# Redesigning a nanobody against a PTS sugar transporter subunit IIA

The binder covers a patch of beta strands and neighbouring loops, where greasy side chains lie among acidic and other polar ones. This surface belongs to the target, subunit IIA of a PTS sugar transporter from Bacillaceae.

Target sequence: MMKRKKAQVCIHSPISGEIIPLDSVPDPVFSRKVFGEGLAIIPVNGDIYAPITGTVLQISEAKHSIAIMTEEGLEVLLQLGLETEELNGEGFHILVKPGEKIHARDHIGIFNLSILEERGKEIISVLVFPNLEDKDGEIMVKGFGEVRAGLEIASINYDNK

Starting nanobody: QVQLVESGGGLVQAGGSLRLSCAASGFTSDPYAMYWYRQAPGKEREWVAAIYVVIDVTRYADSVKGRFTISRDNAKNTVYLQMNSLKPEDTAVYYCNVRVLESRAGLQFYWGQGTQVTVSA

Predicted starting complex, target first:
């Protein structure tokens, strides 16, 4: 028997909008992949859906970031907009809490794009996988461009040891 | 400011045990995960163990399963790595890593300075 098995998981777009490469995000922390591989979304509306089935690890105090872990131990981070901490939660309504189990495509929150833009905040949002390298994993993006939330946009292959 | 201080490293004979500690302070938000990594001379840093605070789950690299145990003391914000049945291939600098979902930048990684573990044959 081989010592390792590959696991594959499908990633669904958490937000309706345009899928773009992480390299294109105007924030060097993300564009240089400091927190790992991923992709970005330019939203057309603010409805947020679970990108994957898992358990909520944490929601930031400012409600702009959500961390999730799959049963297999894959970590997923969704960050809503850039530098949105200064809003102190204004415009963010997260419907889930730490410890809660969620399923892919569940409605998990809303953020108000008009408030972000009015306050001069970048609305580009990012989806990153901070422990993928630890799992010898890779992202297979199915394509860039416009999608509706819930569409399968990528798959992740990794060692499920 | 966030500070991570590892301790408990040292020299031990194969088959022996050590307990590493990582004292964490200065966080404005509670960590969601705490990790141990290790790096042997001339090799890439590798993941060893993780504890996920809210969901109370531990995970281990295959090379240490059954020998190492990660735990934490919430009251002291300290994470431990109990290392039993040590082998010479466990020789490395062991690093504490803490992950926090902070408001400003979202995910932040904090690293300790490391503690040396040397396992003699």
């Amino acid at each position: 028997m081989m010592k390792r098995k590959k696991a594959q998981v499908c990633i669904h777009s958490p937000i309706s909008g345009e899928i773009i490469p992480l390299d294109s995000v105007p924030d060097p922390v993300f564009s240089r992949k400091v927190f790992g591989e991923g992709l970005a979304i330019i939203p057309v509306n603010g409805d947020i859906y679970a990108p994957i089935t898992g358990t909520v690890l944490q929601i930031s105090e400012a409600k702009h970031s959500i961390a999730i872990m799959t049963e297999e131990g894959l970590e997923v981070l969704l960050q809503l907009g850039l530098e949105t901490e200064e809003l102190n939660g204004e415009g963010f309504h997260i419907l889930v809490k730490p410890g809660e189990k969620i399923h892919a495509r569940d409605h998990i929150g809303i953020f108000n794009l008009s408030i972000l833009e009015e306050r001069g905040k970048e609305i580009i949002s990012v989806l990153v996988f901070p422990n993928l390298e630890d799992k010898d994993g890779e992202i297979m993006v199915k394509g860039f461009g416009e999608v509706r939330a819930g569409l399968e946009i990528a798959s992740i292959n990794y060692d499920n040891k | 400011q966030v500070q991570l201080v590892e301790s408990g490293g040292g020299l031990v004979q194969a088959g022996g045990s050590l307990r590493l500690s990582c004292a964490a302070s200065g966080f404005t938000s509670d960590p969601y995960a705490m990790y141990w990594y290790r790096q042997a001379p001339g090799k890439e840093r590798e993941w060893v163990a993780a504890i996920y605070v809210v969901i109370d789950v531990t995970r281990y690299a295959d090379s240490v399963k059954g020998r190492f145990t990660i735990s934490r003391d919430n009251a002291k914000n300290t994470v431990y790595l109990q290392m039993n049945s040590l082998k010479p291939e466990d020789t490395a600098v062991y690093y504490c890593n803490v992950r926090v979902l902070e408001s400003r930048a979202g995910l932040q990684f904090y690293w300790g300075q490391g503690t040396q573990v040397t396992v003699s044959a």

Structures and outcomes alike are computed, so every verdict on binding rests on a score for a predicted interface, not on measurement. Residues are numbered sequentially along each chain, not by an antibody scheme. Each step makes replacements in the template, the best nanobody so far, and is compared with it.

## Step 1: tyrosine 52 to arginine, glutamine 108 to leucine, phenylalanine 109 to valine

Q: What happens when binding loops CDR2 and CDR3 change together?

A: Predicted affinity falls sharply. In the template, Tyr52 rests against target Leu57 and Met69 and hydrogen-bonds to Glu75. Binder Phe109 covers target Phe35 and Pro130, while Gln108 only grazes Phe35. The variant cannot be placed reliably; losing both rings may be why, but no replacement is isolated.

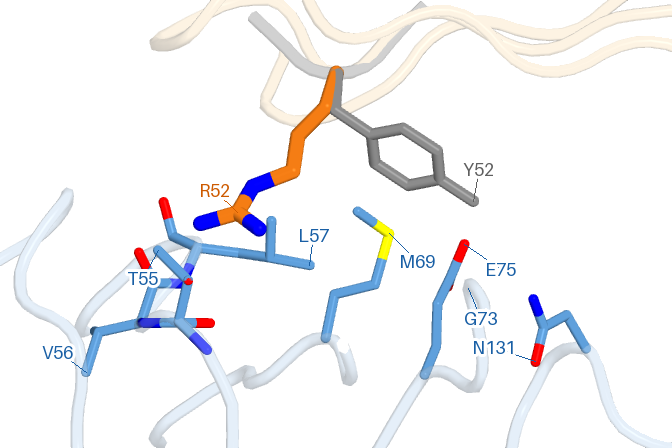
Tyrosine 52 to arginine, overlaid on the template's pose near Leu57, Met69 and Glu75, with the old side chain gray, the new orange and target residues blue. Here and below, any dashes link polar atoms that lie close in one sampled model; the discussion ignores those that don't recur across predictions.

## Step 2: leucine 101 to serine

Q: How does a small polar residue fare here in CDR3?

A: Predicted affinity is about unchanged, so the template stays. Leu101 lies against target Gln58, Ile59, Ser60, Ser65, Ile66 and Leu77. Serine gives up that packing but still hydrogen-bonds to Gln58, and new CDR2 contacts may compensate.

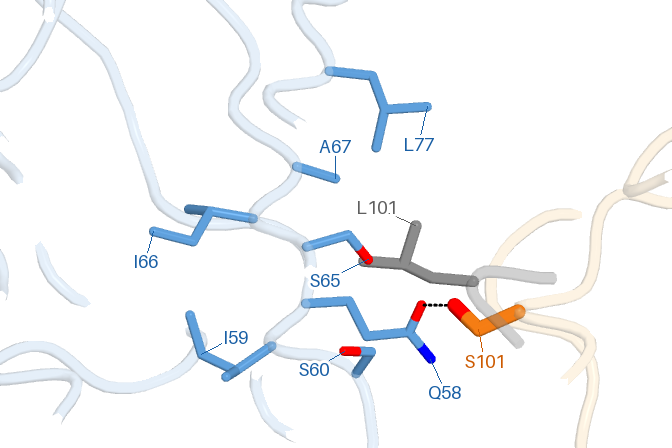
Leucine 101 to serine, near target Gln58, Ser60 and Leu77.

## Step 3: glutamate 102 to aspartate

Q: What does shortening this CDR3 acid do?

A: The variant is superior by the score and becomes the template. Glu102 brushes target Ser60 and His64, whereas Asp102 has no stable partner, and some nearby packing disappears. The contacts do not explain the gain.

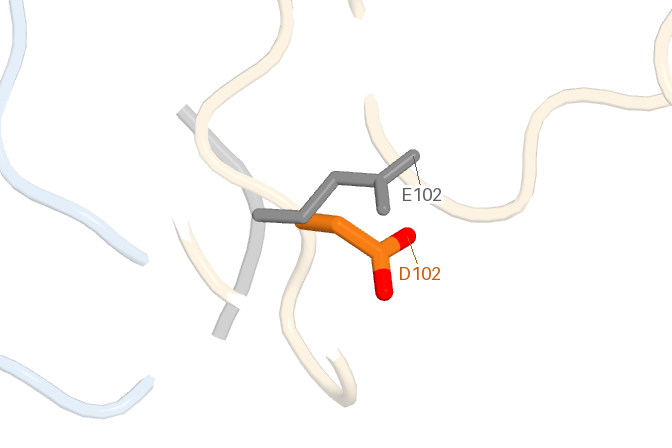
Glutamate 102 to aspartate, with no target residue close enough to draw.

## Step 4: glutamine 108 to arginine

Q: Does a positive charge here matter?

A: The score hardly moves, and the template is kept. Both side chains only skim target Phe35, so the charge apparently finds no partner.

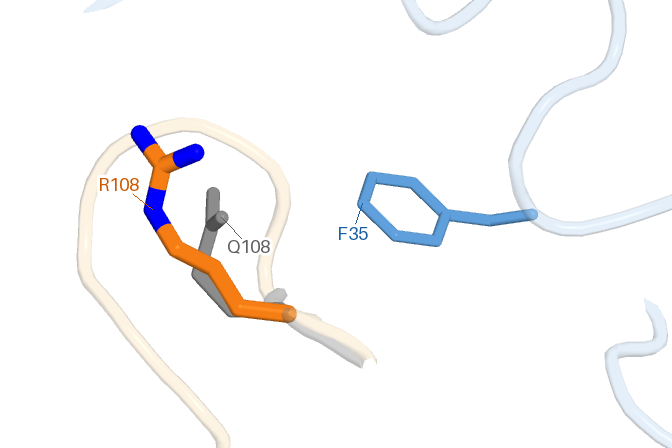
Glutamine 108 to arginine, beside target Phe35.

## Step 5: tyrosine 35 to valine, tyrosine 52 to arginine, leucine 101 to isoleucine

Q: What follows from a replacement in each CDR?

A: This is a far poorer predicted binder. Both tyrosines hydrogen-bond to target Glu75 in the template, and Leu101 touches target Gln58, Ser60 and Ser65. No trustworthy pose emerges. Arg52 recurs from step 1, which makes it a suspect without proving the case.

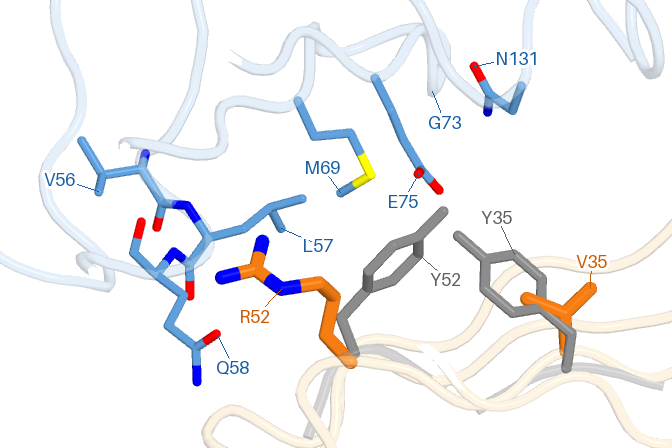
Tyrosine 52 to arginine and tyrosine 35 to valine, overlaid on the template's pose near target Leu57, Met69 and Glu75.

## Step 6: tyrosine 52 to histidine, leucine 101 to asparagine, serine 103 to proline

Q: How does another ring fare alongside these CDR3 changes?

A: It is inferior by the score. His52 preserves tyrosine's packing and its bond to target Glu75. Asn101 hydrogen-bonds to target Ser65 but leaves Gln58, and Pro103 loosens serine's contact with target Glu61. Any of these could contribute.

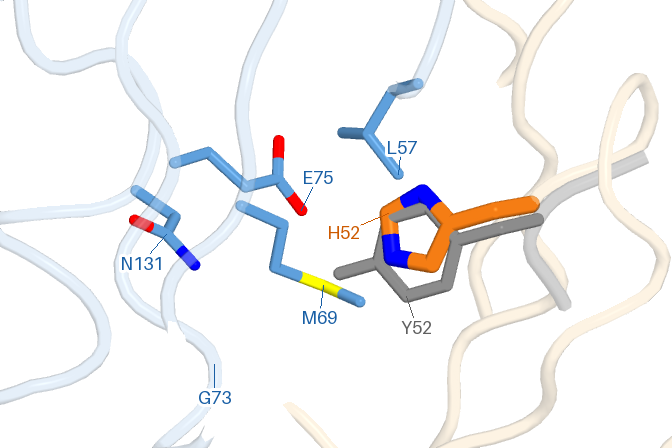
Tyrosine 52 to histidine, near target Leu57, Met69 and Glu75.

## Step 7: aspartate 102 to histidine, serine 103 to arginine, leucine 107 to tryptophan

Q: What do bulkier CDR3 side chains do?

A: Predicted affinity falls. Position 102 still lacks a steady partner, and Arg103 trades serine's packing on target Glu61 for glancing contact with Glu85 and Asn88. Trp107 covers target Phe35 and Leu77, as leucine does. The bulk seems to add little, though the cause is unresolved.

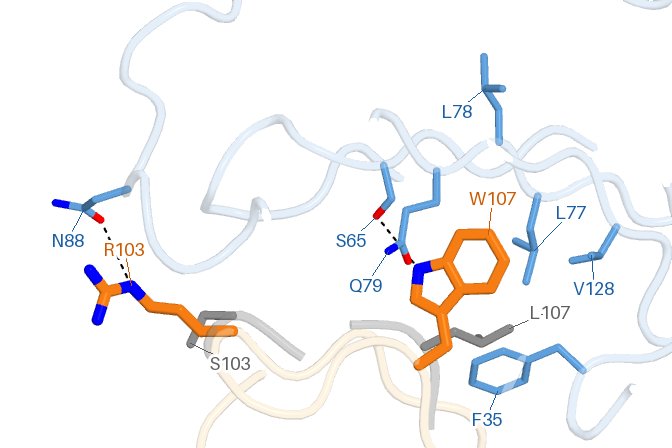
Leucine 107 to tryptophan and serine 103 to arginine, near target Phe35, Leu77 and Asn88.

## Step 8: valine 100 to threonine

Q: What comes of swapping a methyl for a hydroxyl in CDR3?

A: Predicted affinity rises, and Thr100 joins the template. Neither residue holds the target steadily. However, binder Tyr32 gains hydrogen bonds to target Gln58 and Glu75, and binder Arg104 forms a salt bridge with target Glu83. Threonine may act indirectly, by adjusting the loop.

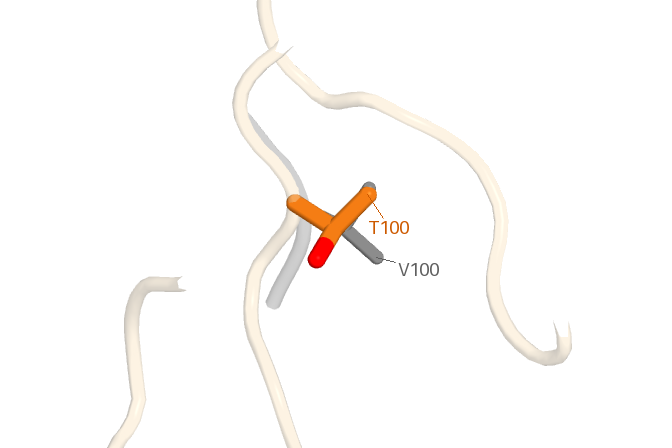
Valine 100 to threonine, with no target residue within drawing range.

## Step 9: tyrosine 35 to arginine, arginine 104 to glycine, glutamine 108 to arginine

Q: What results from redistributing positive charge across CDR1 and CDR3?

A: The result is a better predicted binder, and all three replacements carry forward. Where Tyr35 hydrogen-bonds to target Glu75, Arg35 forms salt bridges with Glu75 and Asp134. Gly104 surrenders arginine's contacts with target Gln79, Glu83 and Glu85, and position 108 still only grazes target Phe35. A cation between acids is a plausible explanation, but Arg35 is not tested alone.

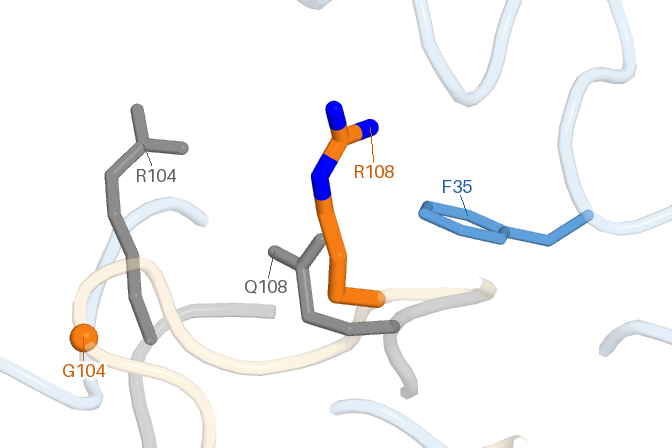
Arginine 104 to glycine and glutamine 108 to arginine, with the old binder overlaid on the new pose and target Phe35 shown.

## Step 10: tyrosine 52 to phenylalanine

Q: What is the effect of removing this CDR2 hydroxyl?

A: Predicted affinity falls steeply. The ring still meets target Leu57, Met69 and Glu75, but the hydrogen bond to Glu75 vanishes, and binder Arg59 loses packing. A carboxylate covered by a ring probably needs a donor to make up for displaced water.

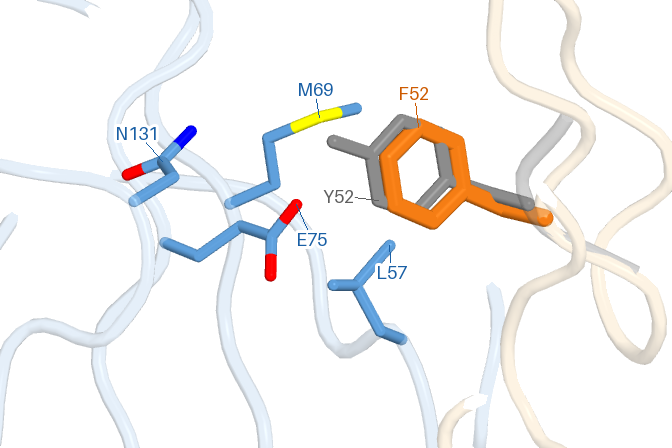
Tyrosine 52 to phenylalanine, near target Leu57, Met69 and Glu75.

## Step 11: tyrosine 52 to leucine

Q: How does an aliphatic side chain fare there?

A: It is far inferior by the score, with no dependable pose. Leucine offers neither tyrosine's flat face for target Leu57 and Met69 nor a donor for Glu75, suggesting that greasiness alone is insufficient.

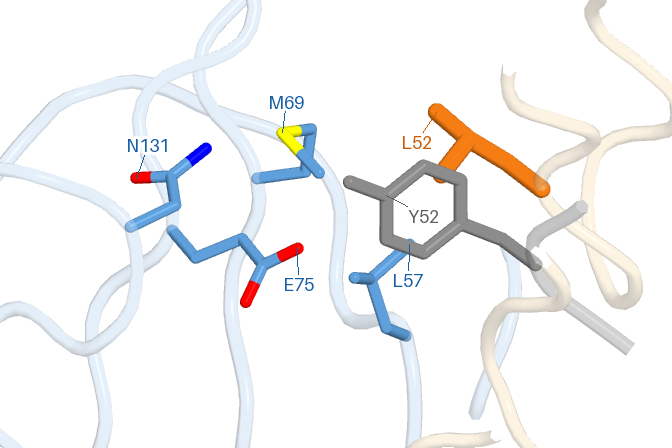
Tyrosine 52 to leucine, with target Leu57, Met69 and Glu75.

## Step 12: valine 54 to aspartate, leucine 101 to glycine, arginine 108 to histidine

Q: How does this mix of CDR2 and CDR3 replacements perform?

A: A much poorer predicted binder results. Asp54 hydrogen-bonds to target Gln58 but loses valine's contact with Pro98. Gly101 exchanges packing on target Gln58 and Ser60 for a backbone bond to Ser65, while His108, like arginine, skims target Phe35. The new bonds may not repay the lost packing, though individual effects are unknown.

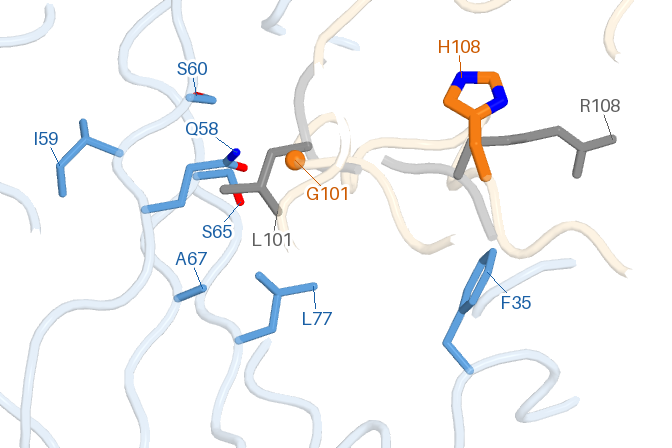
Leucine 101 to glycine and arginine 108 to histidine, near target Gln58, Ser60, Ser65 and Phe35.

## Step 13: valine 54 to glycine

Q: What happens without this CDR2 side chain?

A: Predicted affinity falls. Valine sits against target Gln58 and Pro98, whereas glycine merely brushes Leu57. Binder Ile55 also leaves Pro98, so valine probably helps seat the loop.

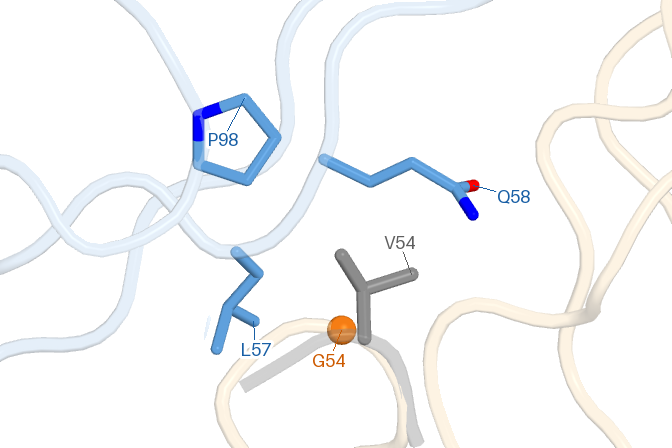
Valine 54 to glycine, near target Leu57, Gln58 and Pro98.

## Step 14: phenylalanine 109 to leucine

Q: What does exchanging this CDR3 ring for a branched chain do?

A: The variant is inferior by the score. Phenylalanine spans target Phe35, Leu77 and Pro130, while leucine scarcely reaches Val34 and Phe35. It seems too small to fill this hydrophobic patch.

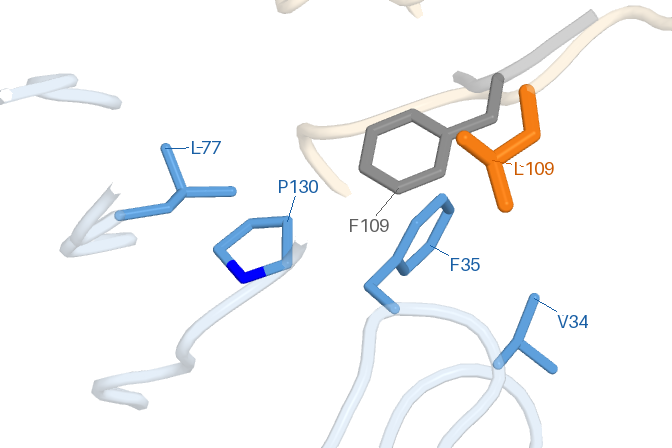
Phenylalanine 109 to leucine, near target Val34, Phe35, Leu77 and Pro130.

## Step 15: leucine 107 to proline

Q: How does a more rigid residue fare in CDR3?

A: It makes a poorer predicted binder. Proline retains target Phe35 and Leu77 but misses Phe30. Binder Leu101 gains contacts while CDR2 loses some, so shorter reach and a shifted fit may both contribute.

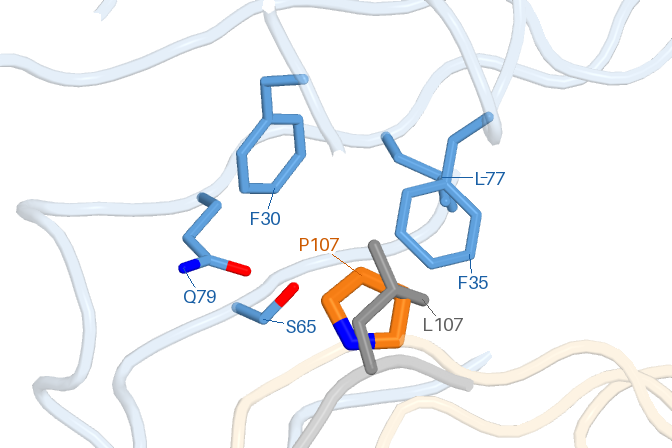
Leucine 107 to proline, near target Phe30, Phe35 and Leu77.

## Step 16: phenylalanine 109 to tyrosine

Q: What is the effect of adding a hydroxyl to this ring?

A: Predicted affinity falls a long way. Tyr109 keeps target Phe35 and hydrogen-bonds to the backbone of Pro130, but no longer packs against Pro130 or Leu77. The hydroxyl may push the ring out of its greasy seat.

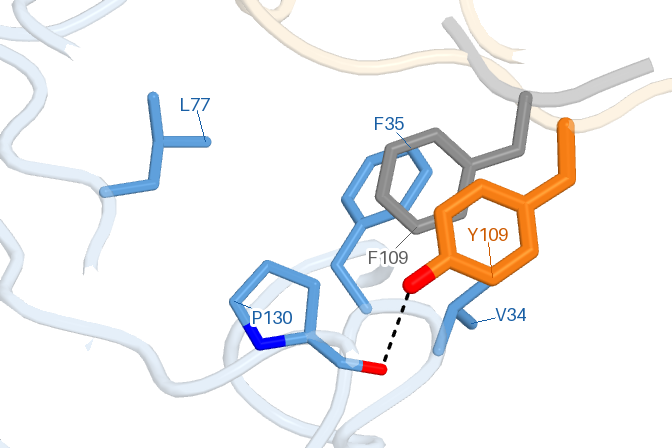
Phenylalanine 109 to tyrosine, near target Phe35, Leu77 and Pro130.

## The resulting design

The best design comes from step 9. It carries Arg35, Thr100, Asp102, Gly104 and Arg108, has a confidently modelled interface, and is far superior to the start by the score.

Final nanobody: QVQLVESGGGLVQAGGSLRLSCAASGFTSDPYAMRWYRQAPGKEREWVAAIYVVIDVTRYADSVKGRFTISRDNAKNTVYLQMNSLKPEDTAVYYCNVRTLDSGAGLRFYWGQGTQVTVSA

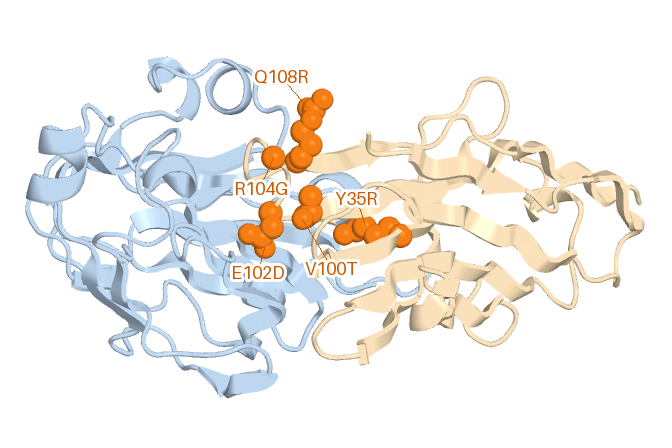
The final complex, with the target pale blue, the binder pale orange and side chains that differ from the start as orange spheres.

## What this target wants

The predictions favor hydrogen-bond donors and positive charge around target Glu75 and Asp134. Binder Tyr52 supplies both a ring and a donor, supported by Tyr32, Arg35, Arg99 and framework Tyr37.

They also favor well-fitted nonpolar side chains: binder Phe109 and Leu107 over the target patch around Phe35 and Leu77, and Val54 against target Pro98. Binder Thr100 and Asp102 are preferred for less evident reasons, while position 101 tolerates serine and 108 takes glutamine or arginine.

By these predictions, avoid removing the donor at binder position 52, shrinking 54, putting proline at 107, or making 109 smaller or more polar. An extra hydrogen bond need not make up for lost packing.